Nanobody edits against an Enterococcus isochorismatase-like protein

The target is an isochorismatase-like domain-containing protein from Enterococcus.

Target sequence: MLKKMLLVLDGQTGVLDRGIHKKNQIISNINLLIDKFDTIQQPILFTRHTNKTSLVAETGSWELVSTIRCPETPIYFNKKRSNIFAEENFIELLKRLNIQTIYICGFVTNGCVQVACLESQSRGFETFLLEDAHSTFVKNAEKVIDSWNQKLAEAGIEVSKTHEAIEQLAND

Starting nanobody, numbered sequentially along the chain: QLQLVESGGGLVQAGGSMRLSCAASRNIEGLIVGWHRQAPGKQRELVAKISGDKTFYADSVKGRFTISRDNTKNTVYLQMNSLKVEDTAVYYCAARRKGSDNAYWGQGTQVTVSS

The predicted pose of the binder on its target:
Amino acid sequence: MLKKMLLVLDGQTGVLDRGIHKKNQIISNINLLIDKFDTIQQPILFTRHTNKTSLVAETGSWELVSTIRCPETPIYFNKKRSNIFAEENFIELLKRLNIQTIYICGFVTNGCVQVACLESQSRGFETFLLEDAHSTFVKNAEKVIDSWNQKLAEAGIEVSKTHEAIEQLAND
Amino acid sequence: QLQLVESGGGLVQAGGSMRLSCAASRNIEGLIVGWHRQAPGKQRELVAKISGDKTFYADSVKGRFTISRDNTKNTVYLQMNSLKVEDTAVYYCAARRKGSDNAYWGQGTQVTVSS
Repeated sequence: MLKKMLLVLDGQTGVLDRGIHKKNQIISNINLLIDKFDTIQQPILFTRHTNKTSLVAETGSWELVSTIRCPETPIYFNKKRSNIFAEENFIELLKRLNIQTIYICGFVTNGCVQVACLESQSRGFETFLLEDAHSTFVKNAEKVIDSWNQKLAEAGIEVSKTHEAIEQLAND
Repeated sequence: QLQLVESGGGLVQAGGSMRLSCAASRNIEGLIVGWHRQAPGKQRELVAKISGDKTFYADSVKGRFTISRDNTKNTVYLQMNSLKVEDTAVYYCAARRKGSDNAYWGQGTQVTVSS
């Protein structure tokens, strides 16, 4: 039974084209995580936020950016709310996969990312955030990212750098 | 090799209280120690954890459960107050290093809350 999952939030063209802080570095880290979870054969889930304006289903803006790697067995989840844990079928999917630990990365820091971290923990999942694998397009992005990394760590989220997490997963 | 042994479980009426103990075979100062539970037909879920002097709780138990640590006895406690039937589960103690999701687990102790 699988017990840990990489959750890659909203790596969509319409999100990343808005001026994501350190975009290429963040994508590189996400790809390292994808490669690692593929190697250890643990599930990798990609969300796509869907709305009727900037992220319309099946448009170019809605699709995942091509620079994010596609693993051998990707799982896709289309969501309409920033809080993915409010989607009942997402909870059912986690149960079917027997997920107990969630590693979170993606976009954006002050939106879907922080909500996913807090909601995951409140629902009893061991929750890991890759501090250098999420970002945002809001003003003062670096400060916003640093502030949320600190806030989430204080809230009990395991916040660590991508390469540290990859090393720990290899040793475990 | 770290060994963890849970004790203190049993049968209790709703509204009652119970304290679980997790005794470790070696010093656990510096480890993250968590209590998890698994009800019949449900996934195991983290209930509470202690990391240094900081404590964290799942929403389902916040305000009713308290985790604490006695490093002189290598023991972590879970004080459970205002117990509900839905708290019925096998409770597991787990210890791990910061940053690792690979944990040492106890064998579990049954808690049954009757109406």

All structures and outcomes here are computed predictions, and none has been checked by experiment.

The first mutant, F56T in CDR2, is predicted to bind far worse than its parent, the starting design. Binder F56 rests against target A155 and G156, whereas with threonine the nanobody cannot be placed reliably. Such small target residues leave backbone accessible to a flat ring, and a short, branched side chain probably cannot cover the same surface.

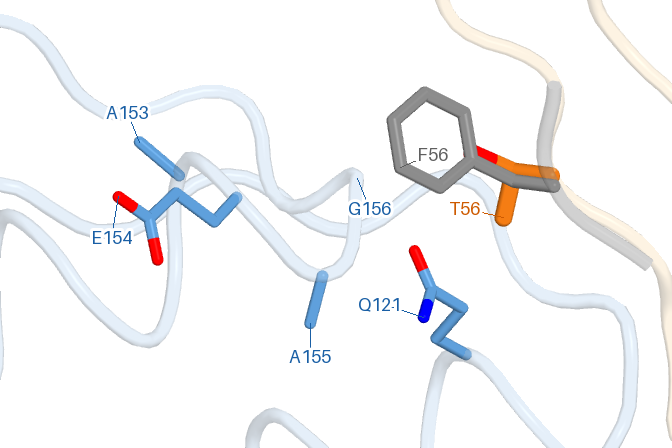
F56T near target Q121, E154, A155 and G156, with the old side chain gray, the new one orange and target residues blue. These views use one predicted model apiece and draw its polar contacts as dashes; the description keeps to bonds found in a majority of the models.

E29D/G30D/I32N/D101P sharply reduces predicted binding. In CDR1, positions 29 and 30 have no lasting contact before or after, while N32 gains a hydrogen bond to target E158. In CDR3, D101 has a salt bridge to target K4, a hydrogen bond to Y103 and packing against T101, Y103 and F128; proline instead lies against target Q168 and L169. Binder R96 also loses its salt bridge to target E158, which pairs with binder K49. The new contacts apparently do not compensate, but no single edit can be blamed.

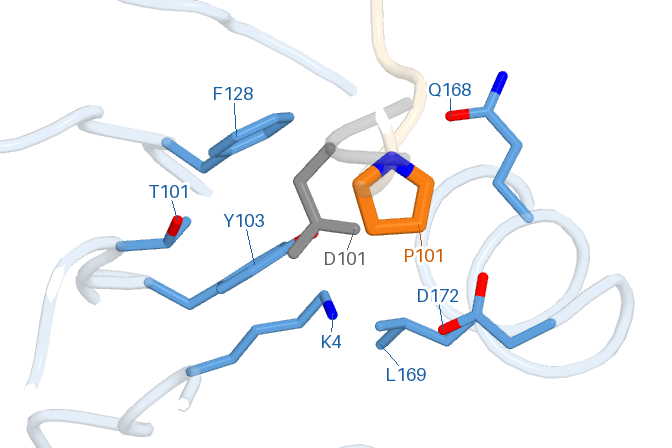
D101P with target K4, T101, Y103, F128, Q168 and L169.

K49Q/K54I/F56Y/D101G is predicted to be very harmful, and yields no dependable complex. It removes the charges that pair binder K49 with target E126 and binder D101 with target K4, a plausible cost. Tyrosine keeps the ring at binder position 56, but its own effect cannot be read from this combination.

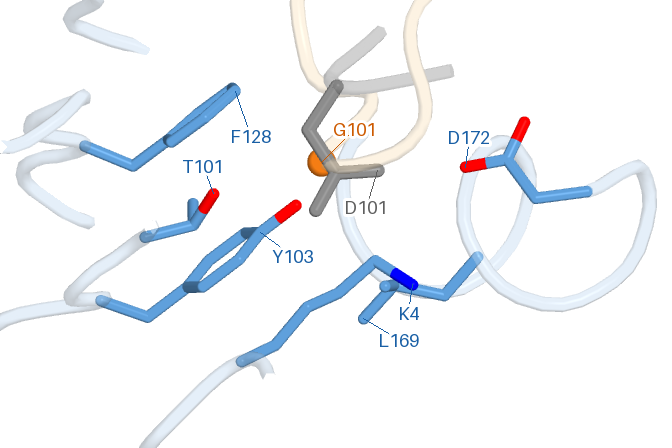
D101G with target K4, T101, Y103, F128 and D172.

With K54V alone, predicted affinity is much lower. This CDR2 lysine only grazes target E154, yet the valine mutant has no well-defined binding position. Positive charge near an acidic residue may matter, or the loop may dislike a branched side chain; the contacts do not explain so large a drop.

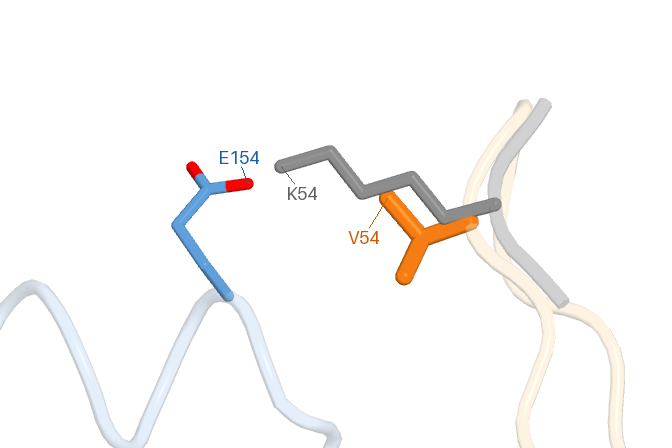
K54V laid onto the parent's pose, beside target E154.

K49R/K54G/R97Y/D101E is predicted to bind much worse, and its placement is uncertain. Binder positions 49 and 101 keep their charges, though longer side chains may fit the salt bridges to target E126 and K4 poorly. Binder K54 and R97, marginal neighbours of target E154 and Q168, change too, so the cause stays open.

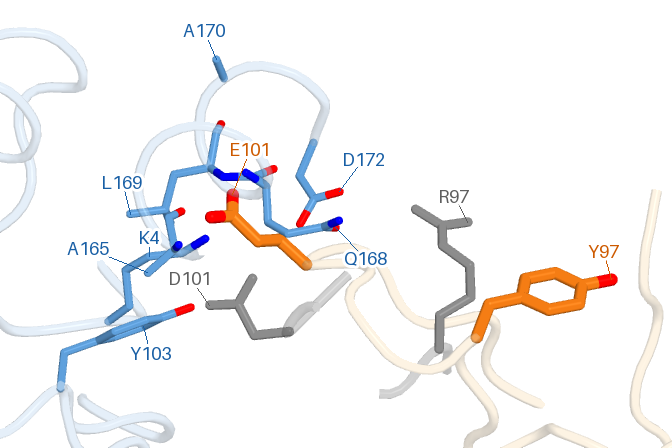
D101E and R97Y laid onto the parent's pose, near target K4, Y103, Q168 and D172.

I32V, in CDR1, improves predicted binding and becomes the parent. Valine is one carbon smaller than isoleucine and, like it, only brushes target E158. The contact changes lie in CDR3, where R97 gains a hydrogen bond to target Q168 and S100 loses one to target D172. The smaller side chain may let that loop settle differently, though the contacts at position 32 itself offer no explanation.

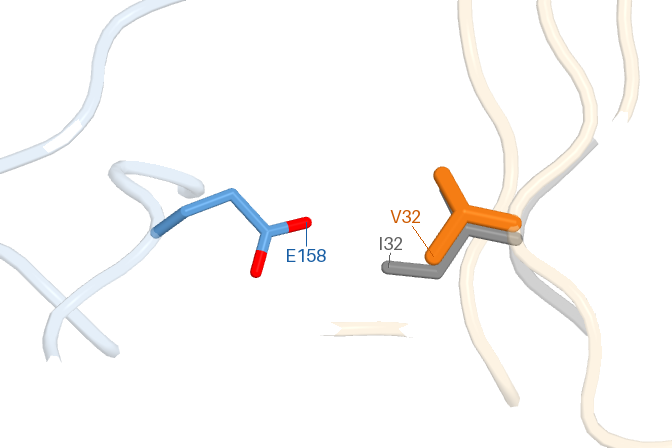
I32V beside target E158.

For F56I/R96H/R97K/K98G, made on the V32 parent, predicted affinity is far lower, and no trustworthy arrangement emerges. Besides losing the ring at position 56, the binder loses R96, which bridges target E126 and E158. Histidine is shorter and mostly neutral, so it is unlikely to serve that acidic pair. The edits at binder positions 97 and 98 may add to the cost.

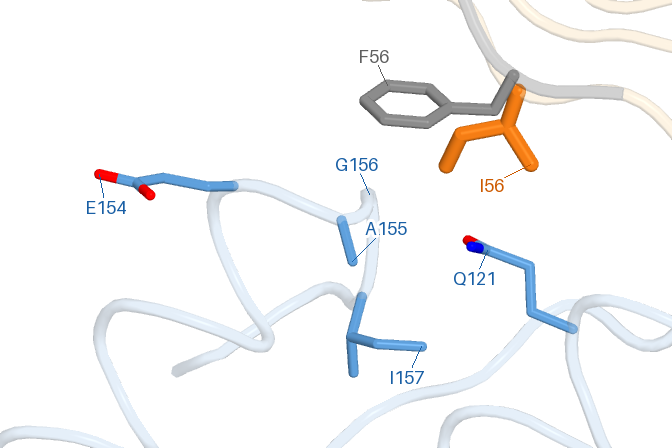
F56I laid onto the parent's pose, near target E154, A155, G156 and I157.

F56K is predicted to be strongly harmful, leaving the binding position unresolved. Although target E154 is nearby and could in principle attract a lysine, a flexible charged chain seems a poor replacement for a ring lying over target A155 and G156.

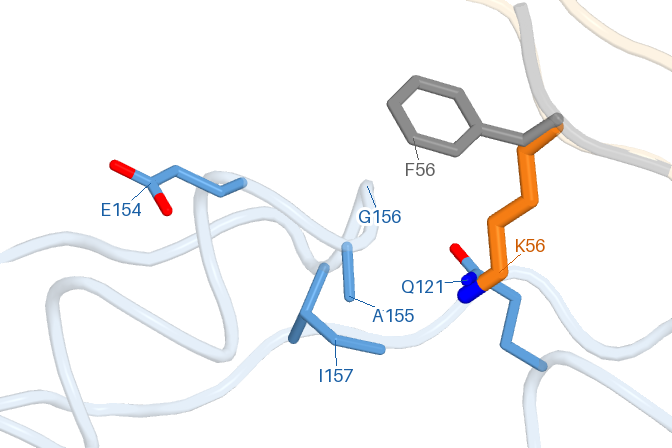
F56K laid onto the parent's pose, near target Q121, E154, A155 and G156.

V32N greatly reduces predicted binding, and the complex is no longer modelled with confidence. Asparagine at this position hydrogen-bonds to target E158 in the earlier combined mutant, but that mutant also fares badly. Since valine and isoleucine hardly reach the target, their role may be to support the binder's loops with a hydrophobic side chain.

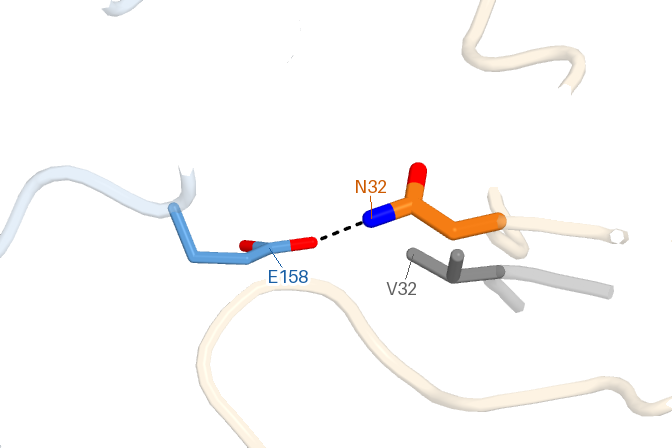
V32N beside target E158.

The F56N mutant is predicted to bind far worse. Its docking is uncertain, and a small polar amide probably cannot reproduce the ring's contact with target A155 and G156. Threonine, lysine and asparagine each fail as single edits here, which suggests a need for a broad nonpolar surface.

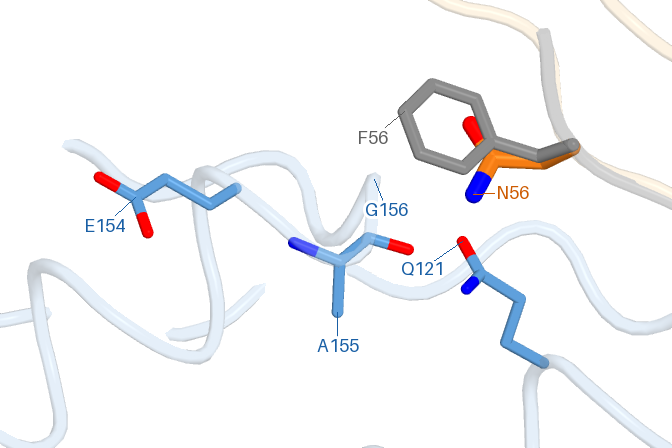
F56N laid onto the parent's pose, near target Q121, E154, A155 and G156.

V32I/S51N/R97K/D101P gives much lower predicted affinity. It undoes the helpful valine edit, and binder K97 lacks the arginine's hydrogen bond to target Q168. Binder P101 touches target K4 and Q168 but gives up the aspartate's salt bridge and its contacts with target Y103 and F128. Binder position 51 stays out of steady contact. The unedited binder F56 also shifts from target A155 and G156 to Q121, so the disturbance appears to spread across the interface.

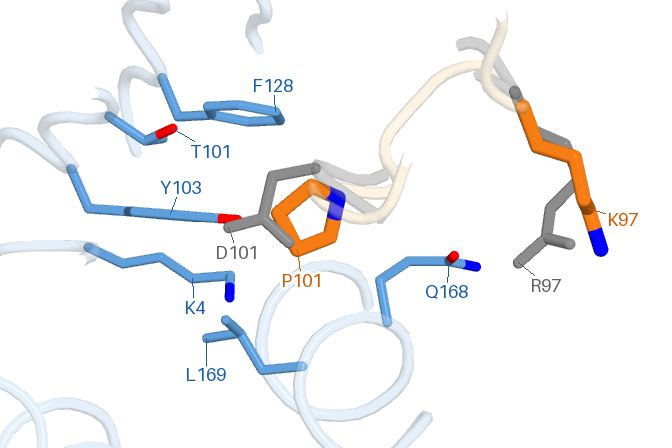
D101P and R97K with target K4, Y103, F128 and Q168.

V32R/R96Y/G99Q/D101N is predicted to be very harmful, with no reliable model of the complex. Neutral residues at binder positions 96 and 101 cannot keep the salt bridges to target E126, E158 and K4, and position 32 becomes bulky and charged. Any of these could mask the effect of glutamine at binder position 99.

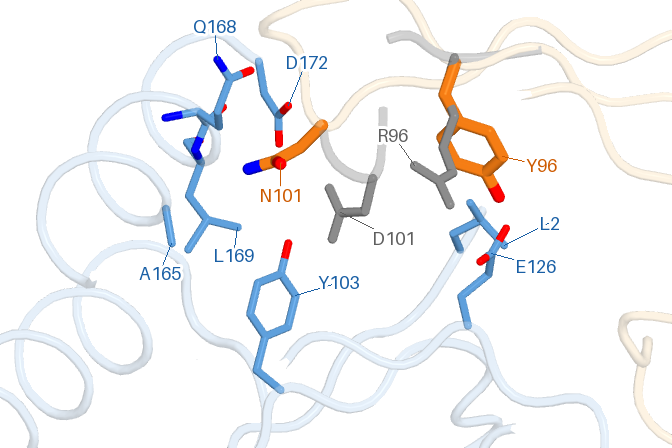
D101N and R96Y laid onto the parent's pose, near target Y103, E126, Q168 and D172.

G99K, in CDR3, is predicted to bind better and is carried forward with V32 as the parent. The backbone hydrogen bond from this position to target E158 survives, while the new side chain lies along target S160 and forms a salt bridge with E164. The gain probably comes from reaching another acidic residue without giving up what glycine provides.

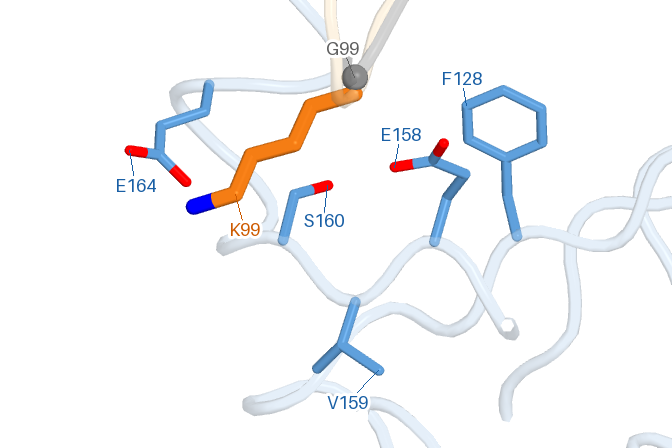
G99K with target F128, E158, V159, S160 and E164.

With F56T/A58H/R96N/D101Y, predicted binding is greatly reduced and the nanobody has no clear placement. F56T is already damaging alone, and R96N removes the charge facing target E126 and E158. Larger side chains at binder position 58, near target S122 and G124, and at binder position 101 might also crowd the interface.

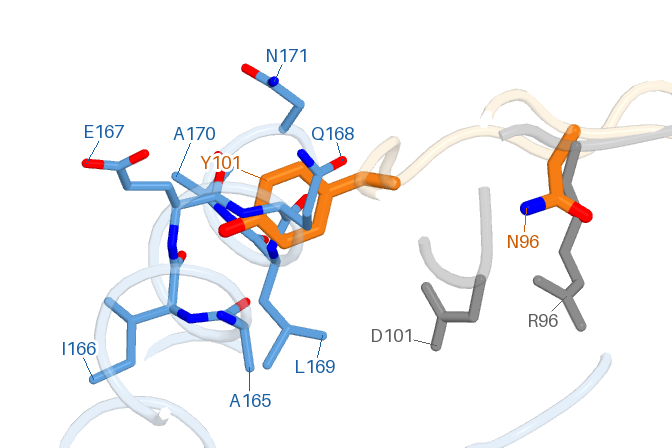
D101Y and R96N laid onto the parent's pose, near target A165, Q168, L169 and A170.

K49Q, in CDR2, makes predicted affinity far lower. The parent's lysine forms a salt bridge with target E126, and both touches target G156 and donates a hydrogen bond to its backbone. The mutant gives no convincing complex, perhaps because the shorter, neutral glutamine cannot engage these oxygens as well.

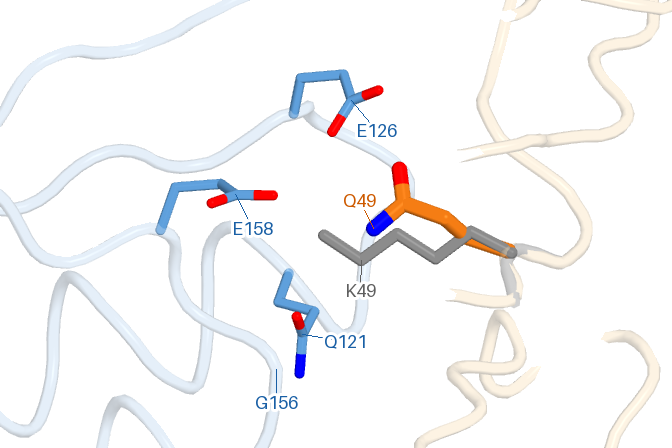
K49Q laid onto the parent's pose, near target Q121, E126, G156 and E158.

K49R/F56I/A58P/K98D is predicted to bind much worse, and its contacts cannot be assigned reliably. Binder K49 and F56, which both meet target G156, change together. Proline may also strain CDR2, and binder D98 brings negative charge near target E158. These possible costs cannot be separated.

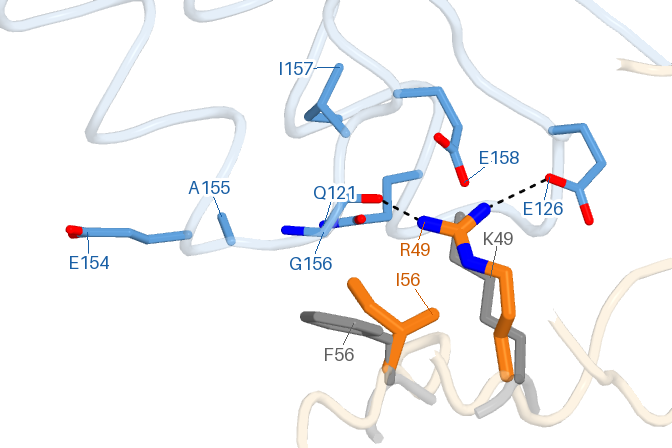
K49R and F56I with target E126, A155, G156 and E158.

I28T/T55A/S100N/D101P is predicted to be helpful and becomes the parent. Binder positions 28 and 55 make no steady contact in either form, and N100 keeps the serine's hydrogen bond and packing with target Q168. Binder P101 gives up the salt bridge to target K4 and the hydrogen bond to Y103, but sits against K4, F128 and Q168. Elsewhere, binder H36 gains a hydrogen bond to target Q100 and binder Q43 gains one to the backbone of target L94, while binder K49 loses its salt bridge to target E126. Unlike in the earlier D101P mutants, proline here meets target F128, a suitable aromatic partner for its nonpolar ring. That may help, but the parent and accompanying edits differ too, so proline alone cannot take the credit.

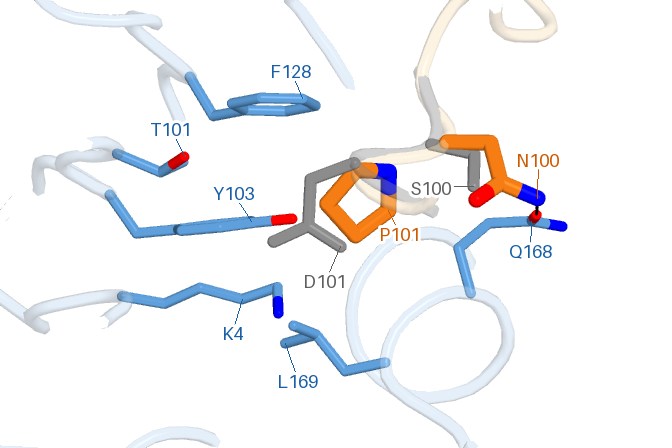
D101P and S100N with target K4, Y103, F128 and Q168.

The best design overall carries I28T/I32V/T55A/G99K/S100N/D101P and is predicted to bind far better than the starting nanobody.

Final sequence: QLQLVESGGGLVQAGGSMRLSCAASRNTEGLVVGWHRQAPGKQRELVAKISGDKAFYADSVKGRFTISRDNTKNTVYLQMNSLKVEDTAVYYCAARRKKNPNAYWGQGTQVTVSS

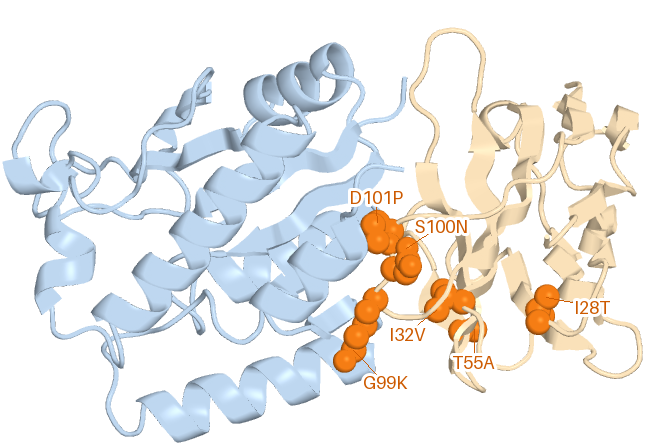
The whole final complex, with the target pale blue, the binder pale orange and side chains that differ from the start as orange spheres.

The predictions favor a binder that covers target A155 and G156 with a ring and brings positive charge to the neighbouring glutamates. Single edits give the clearest support for binder F56 over that patch, K49 at the backbone of target G156, and K99 reaching target E164. Binder R96 pairs with target E126 and E158 and looks worth keeping, although it is only replaced in combinations. In the unedited framework, L46 and D59 make backbone hydrogen bonds to target G124 and S122, supported by polar contacts from binder H36 and Q43.

At binder position 32, the predictions prefer a small hydrophobic valine. Binder position 100 accepts serine or asparagine facing target Q168, and position 101 accepts aspartate or, in the right context, proline against target K4 and F128. They argue against small or polar replacements for binder F56, neutralizing K49, and asparagine at position 32. Sparse contact is no guarantee that a position is free to change, as the large predicted cost of K54V shows.